The target was a WXG100 family type VII secretion target from Streptomyces.

Target sequence: MGGHDDEKLVDSPLYADLARLRQSVAGQQDHIAATLDRAASDMGGGGVWEGPVAKTFASEVEGRKGEVHRLAQEIVDAVDAVLSRTPEQVPLSQAQLYRRAV

Starting minibinder sequence: QKKKKLDASVAKLLMKLIIELIKLLVKAMKVEGADGDDDDDLKKFVKDIIKRIMRKAKPYFDDDDQDFLEDFVKRLMKKAQ

The predicted pose of the binder on its target:
């Protein structure tokens, strides 16, 4: 790995943070979907399977899960757009500047 | 009471994701952008992404949460300049 000592490359912490956020979006979608499913199960006054009201509510829950999926996809697309401009490795000085930024 | 809890739980998780994303994008602007250079292509690119996320997210939030998110983004963007 020839090069200048002041040009040493390290893994980009920005790239790592964006990749981590991208992966956590899928986990948040799963968590939200489970929360919605649990609420649907509870809606019938403490009982489940209560006729046409339960069927209508289940359809509303599926719609909300779709809305969450679409917004999460916009978040992923935004992260991917920035990642496409972000090198996977950067000079050490740039990595240190990023870690100190607030 | 048999109130729907779906919107509050969904809003809380979505707000957390959006805030985390915006914080990372603004942090990226500080590292990649030149000091005070408004013509920086990365800064403009990130600002456009933030605007797009805000536009797509607002229908999921009530007025108070929308105001909170807008104020948060304005303050964070001001610090990044």
């Amino acid at each position: 790995m020839g090069g200048h000592d002041d040009e040493k490359l390290v893994d980009s912490p920005l790239y790592a943070d964006l990749a981590r956020l991208r992966q956590s979006v899928a986990g948040q979608q799963d968590h939200i979907a489970a929360t919605l499913d649990r609420a649907a199960s509870d809606m019938g006054g403490g009982g489940v399977w209560e006729g046409p009201v339960a069927k209508t509510f289940a359809s509303e829950v599926e719609g909300r899960k779709g809305e969450v999926h679409r917004l999460a996809q916009e978040i992923v697309d935004a992260v991917d757009a920035v990642l496409s401009r972000t090198p996977e490795q950067v000079p050490l000085s740039q990595a240190q500047l990023y870690r100190r930024a607030v | 009471q048999k109130k729907k809890k779906l919107d509050a739980s969904v809003a809380k998780l979505l707000m957390k994701l959006i805030i985390e994303l915006i914080k990372l994008l603004v942090k990226a602007m500080k590292v990649e952008g030149a000091d005070g250079d408004d013509d920086d292509d990365l800064k403009k690119f990130v600002k456009d992404i933030i605007k797009r996320i805000m536009r797509k997210a607002k229908p999921y939030f009530d007025d108070d949460d929308q105001d909170f998110l807008e104020d948060f983004v304005k303050r964070l963007m001001k610090k990044a300049q």

Nothing was measured at the bench; all structures and effects on binding were computational predictions.

In the first step, introducing L to T at position 25 into the binder lowered its predicted affinity for the target. L25, on the first helix, had rested against target V82, whereas the variant could not be placed reliably. The shorter, more polar threonine probably made a poor partner for that valine. The starting design remained the reference, the best design so far and the base for the next substitution.

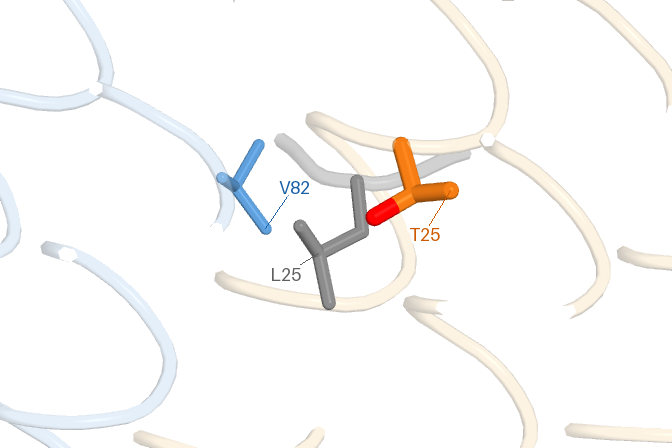
L to T at position 25 beside target V82, with the old side chain in gray, the new one in orange and the target residue in blue. Here and below, any dashes link polar atoms that lie close in one sampled model; some don't hold up in repeat predictions, and the text doesn't count them.

The binder bearing K to Q at position 4 was predicted to engage the target about as tightly as the reference did. Neither residue, near the start of the first helix, kept a steady contact with the target, which may be why removing the charge mattered little. K4 was retained.

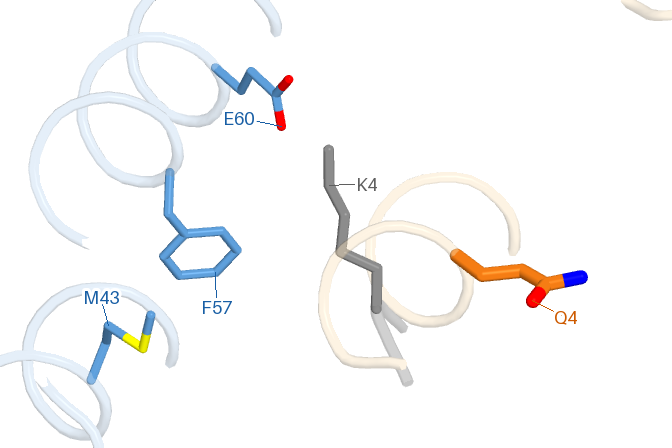
K to Q at position 4, with target M43, F57 and E60.

Our calculations indicated that L to Q at position 21 disfavored complex formation. This first-helix leucine had packed against the target's own L21 and I75, and the glutamine variant had no dependable docked arrangement. A polar amide would likely find few hydrogen-bond partners among those hydrocarbon side chains. The substitution was dropped.

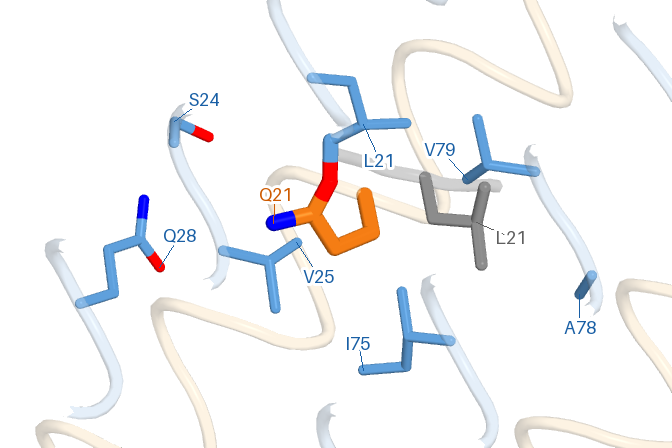
L to Q at binder position 21, with target residues including L21, V25 and I75.

Following A to N at position 57, the target was expected to be bound worse than by the reference. A57, on the second helix, had sat against target L71. The variant's placement was uncertain, so a mismatch between the larger, polar asparagine and that leucine was only an inference. Alanine stayed.

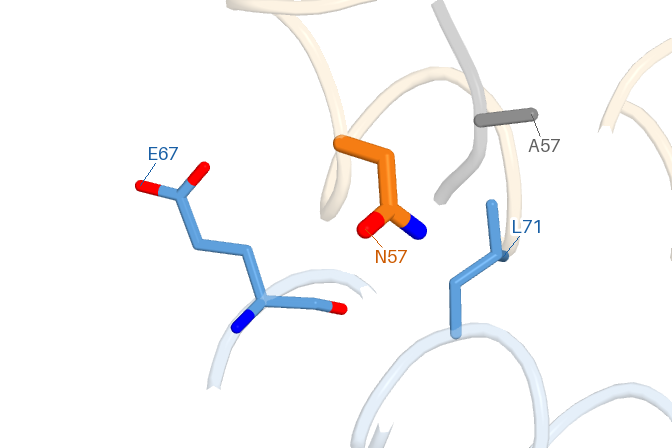
A to N at position 57, with the variant laid onto the earlier design's pose near target E67 and L71.

Introducing L to M at position 25 left the binder's predicted affinity about the same. Methionine preserved the contact with target V82 and also reached A78. A flexible, nonpolar chain seemed an adequate stand-in for leucine, but its extra reach brought no clear benefit, and the reference kept L25.

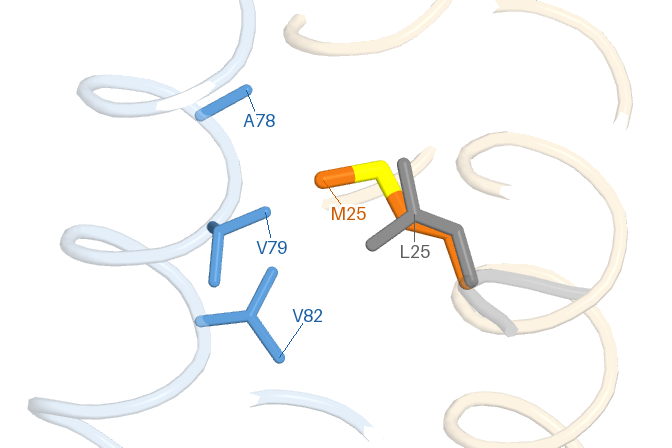
L to M at position 25, with target A78, V79 and V82.

The binder bearing L to Y at position 25 engaged the target less tightly in the model than the reference did. Where leucine had met target V82, tyrosine left the complex without a well-defined geometry. Its rigid ring or its hydroxyl may have fitted poorly in a spot that accepted leucine and methionine. The reference was unchanged.

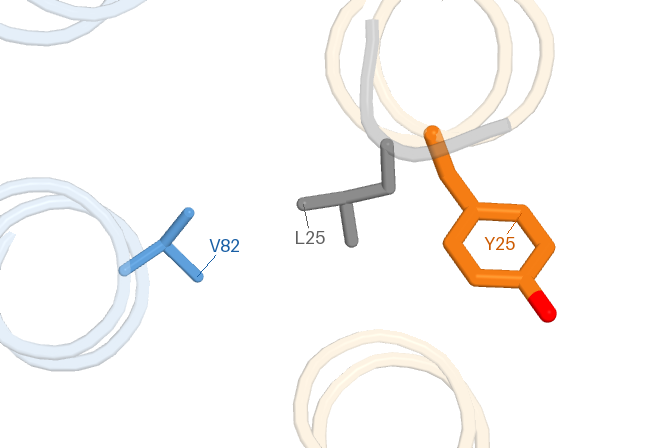
L to Y at position 25, next to target V82.

Our calculations indicated that L to I at position 24 strongly favored complex formation. Both residues, on the first helix, lay against target D17, L18 and L21, so the contacts alone did not explain the large gain. Isoleucine branches closer to the backbone and may have matched the shape of that surface better. This design became the reference.

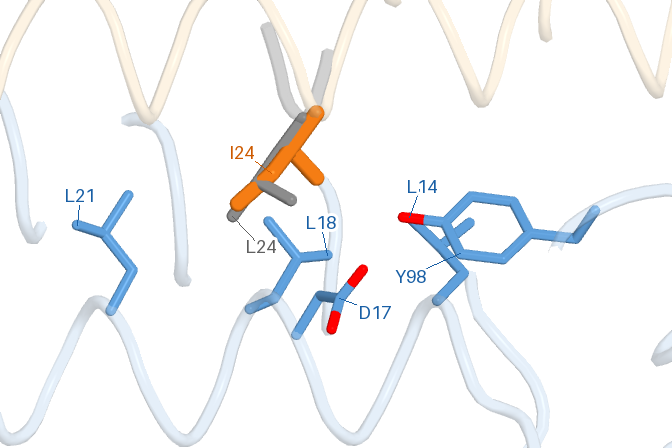
L to I at position 24, with target L14, D17, L18, L21 and Y98.

Following K to E at position 27, the target was predicted to be bound far worse than by the new reference. K27, late in the first helix, had hydrogen-bonded to the backbone of target Y98 and leaned on Y98 and A101. No trustworthy pose emerged with glutamate, which reversed the charge and could not have donated that hydrogen bond. K27 was kept.

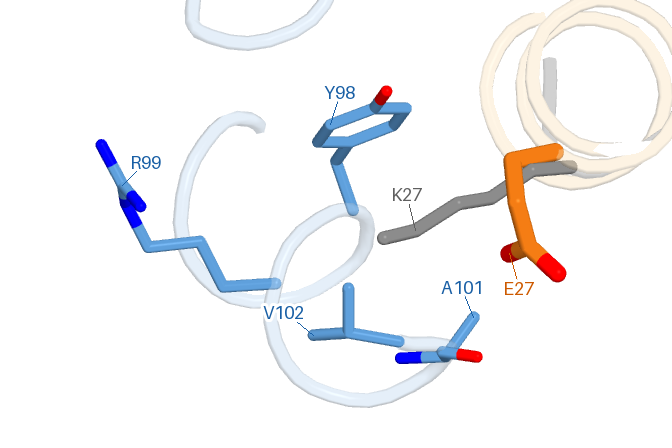
K to E at position 27, with target Y98, R99, A101 and V102.

Introducing L to F at position 25 lowered the binder's computed affinity. In the current reference, L25 only grazed target V82, while phenylalanine pressed against L18, A78 and V82. The wider contact did not account for the loss. Together with the tyrosine step, it suggested that an aromatic ring suited this position poorly even without a hydroxyl, and leucine remained.

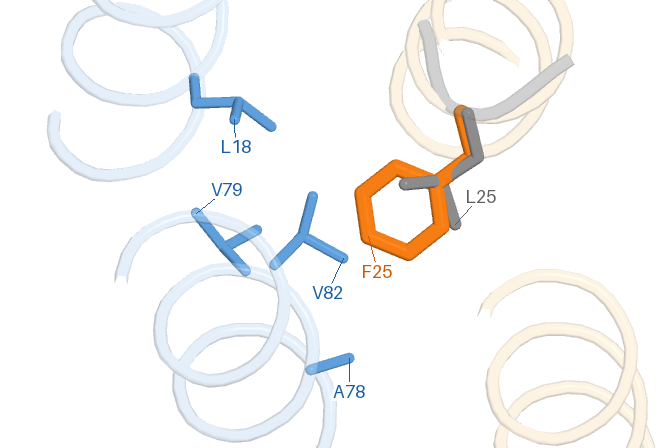
L to F at position 25, with target L18, A78, V79 and V82.

The binder bearing K to V at position 27 was predicted to engage the target far less tightly than the reference did. Valine still touched target Y98 and A101 and added V102, and binder E32 gained a hydrogen bond to target Q94. The bond to the Y98 backbone was gone, however, and the additions apparently could not replace lysine's amine. The substitution was discarded.

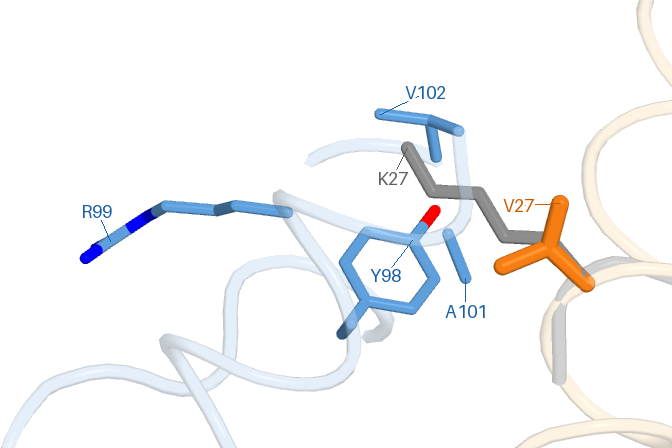
K to V at position 27, with target Y98, R99, A101 and V102.

Our calculations indicated that L to A at position 21 disfavored complex formation. Alanine kept contact with target L21 but fell short of I75. Elsewhere, binder L17 picked up target I75, binder K2 met target M43, and binder E20 formed a salt bridge with target R20, while binder I53 lost target E74. Read alongside the glutamine step, this implied a need for both bulk and nonpolar character at position 21. The reference stood.

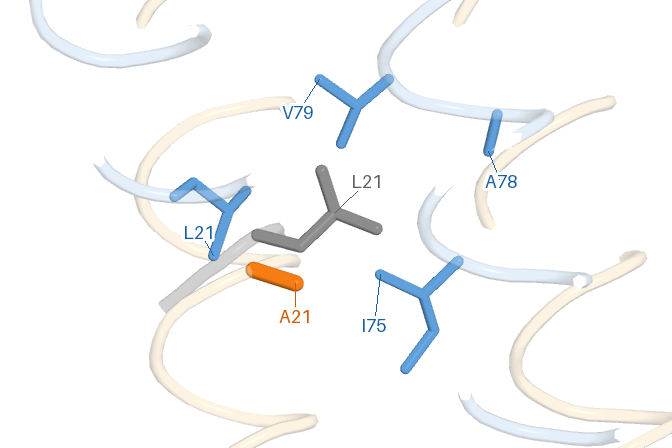
L to A at binder position 21, with target L21, I75, A78 and V79.

Following K to N at position 27, the target was expected to be bound much worse than by the reference. Asparagine stayed against target Y98 and A101 but made no bond to the backbone. Binder E20 also gained contact with target L21, and binder I53 lost target E74. Polarity alone seemed insufficient, since glutamate, valine and asparagine all lacked lysine's reach and positive charge. Lysine was again retained.

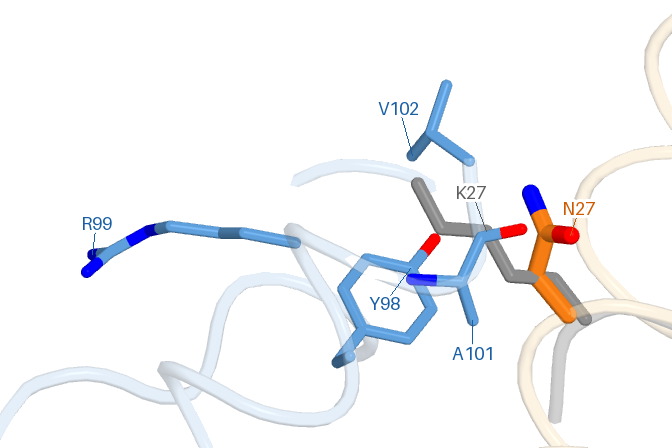
K to N at position 27, with target Y98, R99, A101 and V102.

Introducing S to F at position 9 raised the binder's predicted affinity. The serine, on the first helix, had made no lasting contact, whereas phenylalanine lay across target H31, I32 and T35. Binder L6 and V10 also gained contacts with target A39 and R64, respectively. The ring probably buried a stretch of target helix that serine was too small to cover. The design with F9 and I24 became the reference.

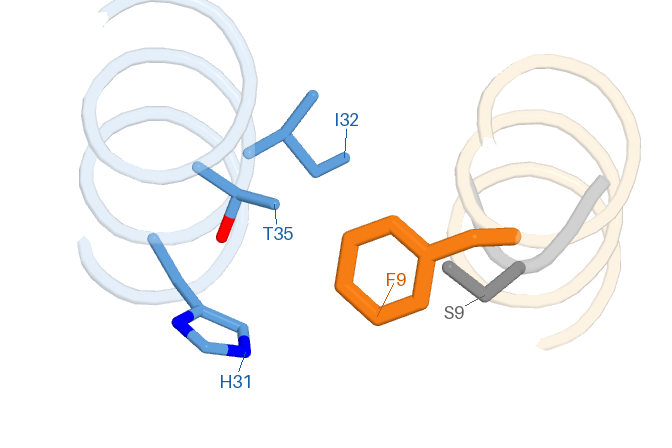
S to F at position 9, with target H31, I32 and T35.

The binder bearing both I to F at position 24 and K to H at position 56 was modelled as engaging the target far less tightly than the reference did. I24 had fitted against target D17, L18 and L21, and K56, on the second helix, against target E74. The variant could not be positioned with confidence. The ring may have crowded the first site, and the mostly neutral histidine may have suited the acidic E74 less well, but this step did not separate the effects. Neither substitution was kept.

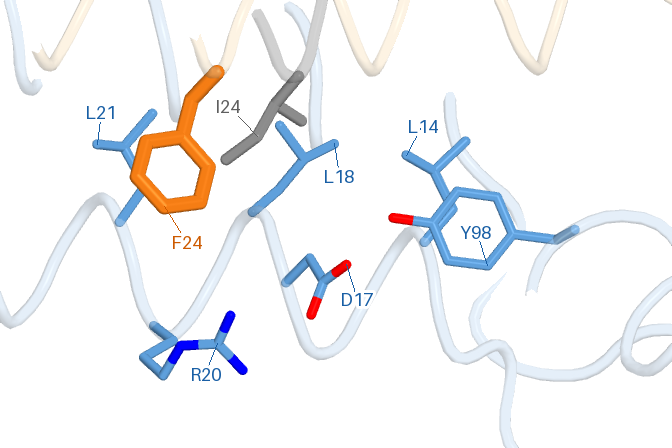
I to F at position 24, with target residues including D17, L18 and L21.

Our calculations indicated that L to I at position 13, together with Y to F at position 60, favored complex formation. On the first helix, I13 kept target I32 and added Q28. On the second, F60 kept target E67 and L71 and added V68, plausibly because a ring without the hydroxyl suited that nonpolar neighbor. Binder I53 and A57 gained target I75 and L71, while binder V10, L14 and L42 lost target R64, V68 and R85, respectively. Neither substitution could be credited alone, and both passed into the new reference.

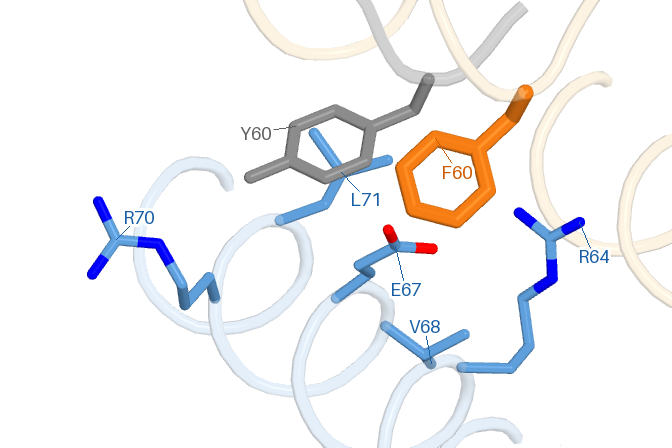
Y to F at position 60, with target R64, E67, V68, R70 and L71.

Following D to E at position 7 and L to F at position 14, both on the first helix, the target was predicted to be bound about as well as by the reference. D7 had formed a salt bridge with target R64, which E7 only brushed. F14 retained leucine's contacts with target I32 and L71 and extended to V68, A72 and I75. Added packing may have offset the lost bridge, or both changes may have mattered little. Neither was carried forward.

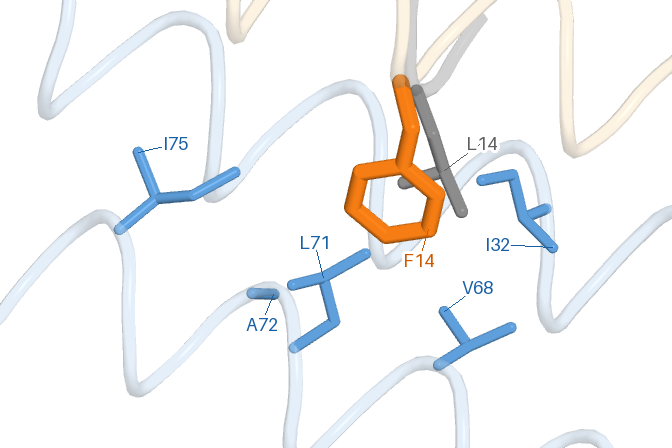
L to F at binder position 14, with target I32, V68, L71, A72 and I75.

Introducing I to T at position 13 kept the binder's computed affinity about level. Threonine touched target Q28 and I32 just as isoleucine had. Both residues branch near the backbone, and a hydroxyl was perhaps tolerable beside the polar Q28. I13 stayed in the reference.

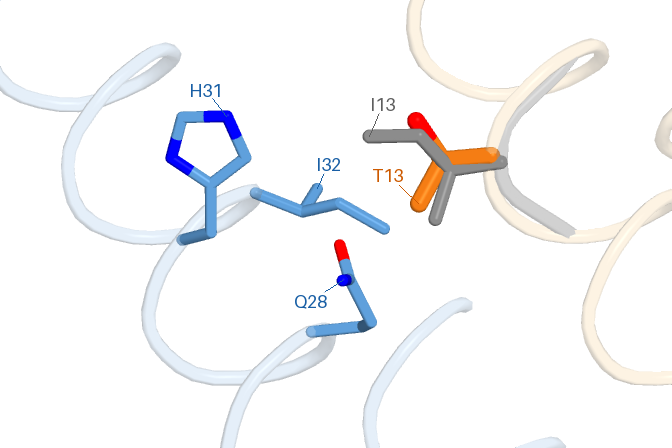
I to T at position 13, with target Q28, H31 and I32.

The best design overall carried S to F at position 9, L to I at positions 13 and 24, and Y to F at position 60. It was predicted to bind far better than the starting design, and its interface was modelled with confidence.

Final sequence: QKKKKLDAFVAKILMKLIIELIKILVKAMKVEGADGDDDDDLKKFVKDIIKRIMRKAKPFFDDDDQDFLEDFVKRLMKKAQ

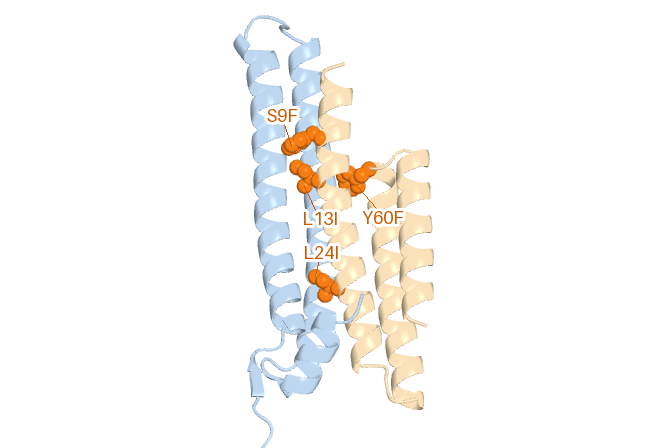
The whole final complex, with the target in pale blue, the binder in pale orange and the side chains that differ from the start as orange spheres.

Taken together, the predictions favored a binder with a largely nonpolar face spread over two helices. On the first, they favored isoleucine at position 24 against target D17, L18 and L21, phenylalanine at 9 over target H31, I32 and T35, leucine at 21, and leucine or methionine at 25 near target V82. Lysine at 27, beside target Y98 and A101, was strongly preferred to every replacement tried, although its backbone hydrogen bond was absent from the final model and may not have been the whole reason. Position 13 accepted isoleucine or threonine.

On the second helix, the predictions favored a small alanine at 57 against target L71, and phenylalanine at 60 against target E67, V68 and L71, the latter supported only as a pair with I13. Binder F45, I49 and I53 supplied further packing, and binder R52 a salt bridge to target E74, but these were never varied. The calculations argued against polar replacements at 21, 25 and 57, a small residue at 21, aromatic rings at 25 and possibly 24, and giving up the long, positive side chain at 27. Fit appeared to matter more than simply touching more of the target.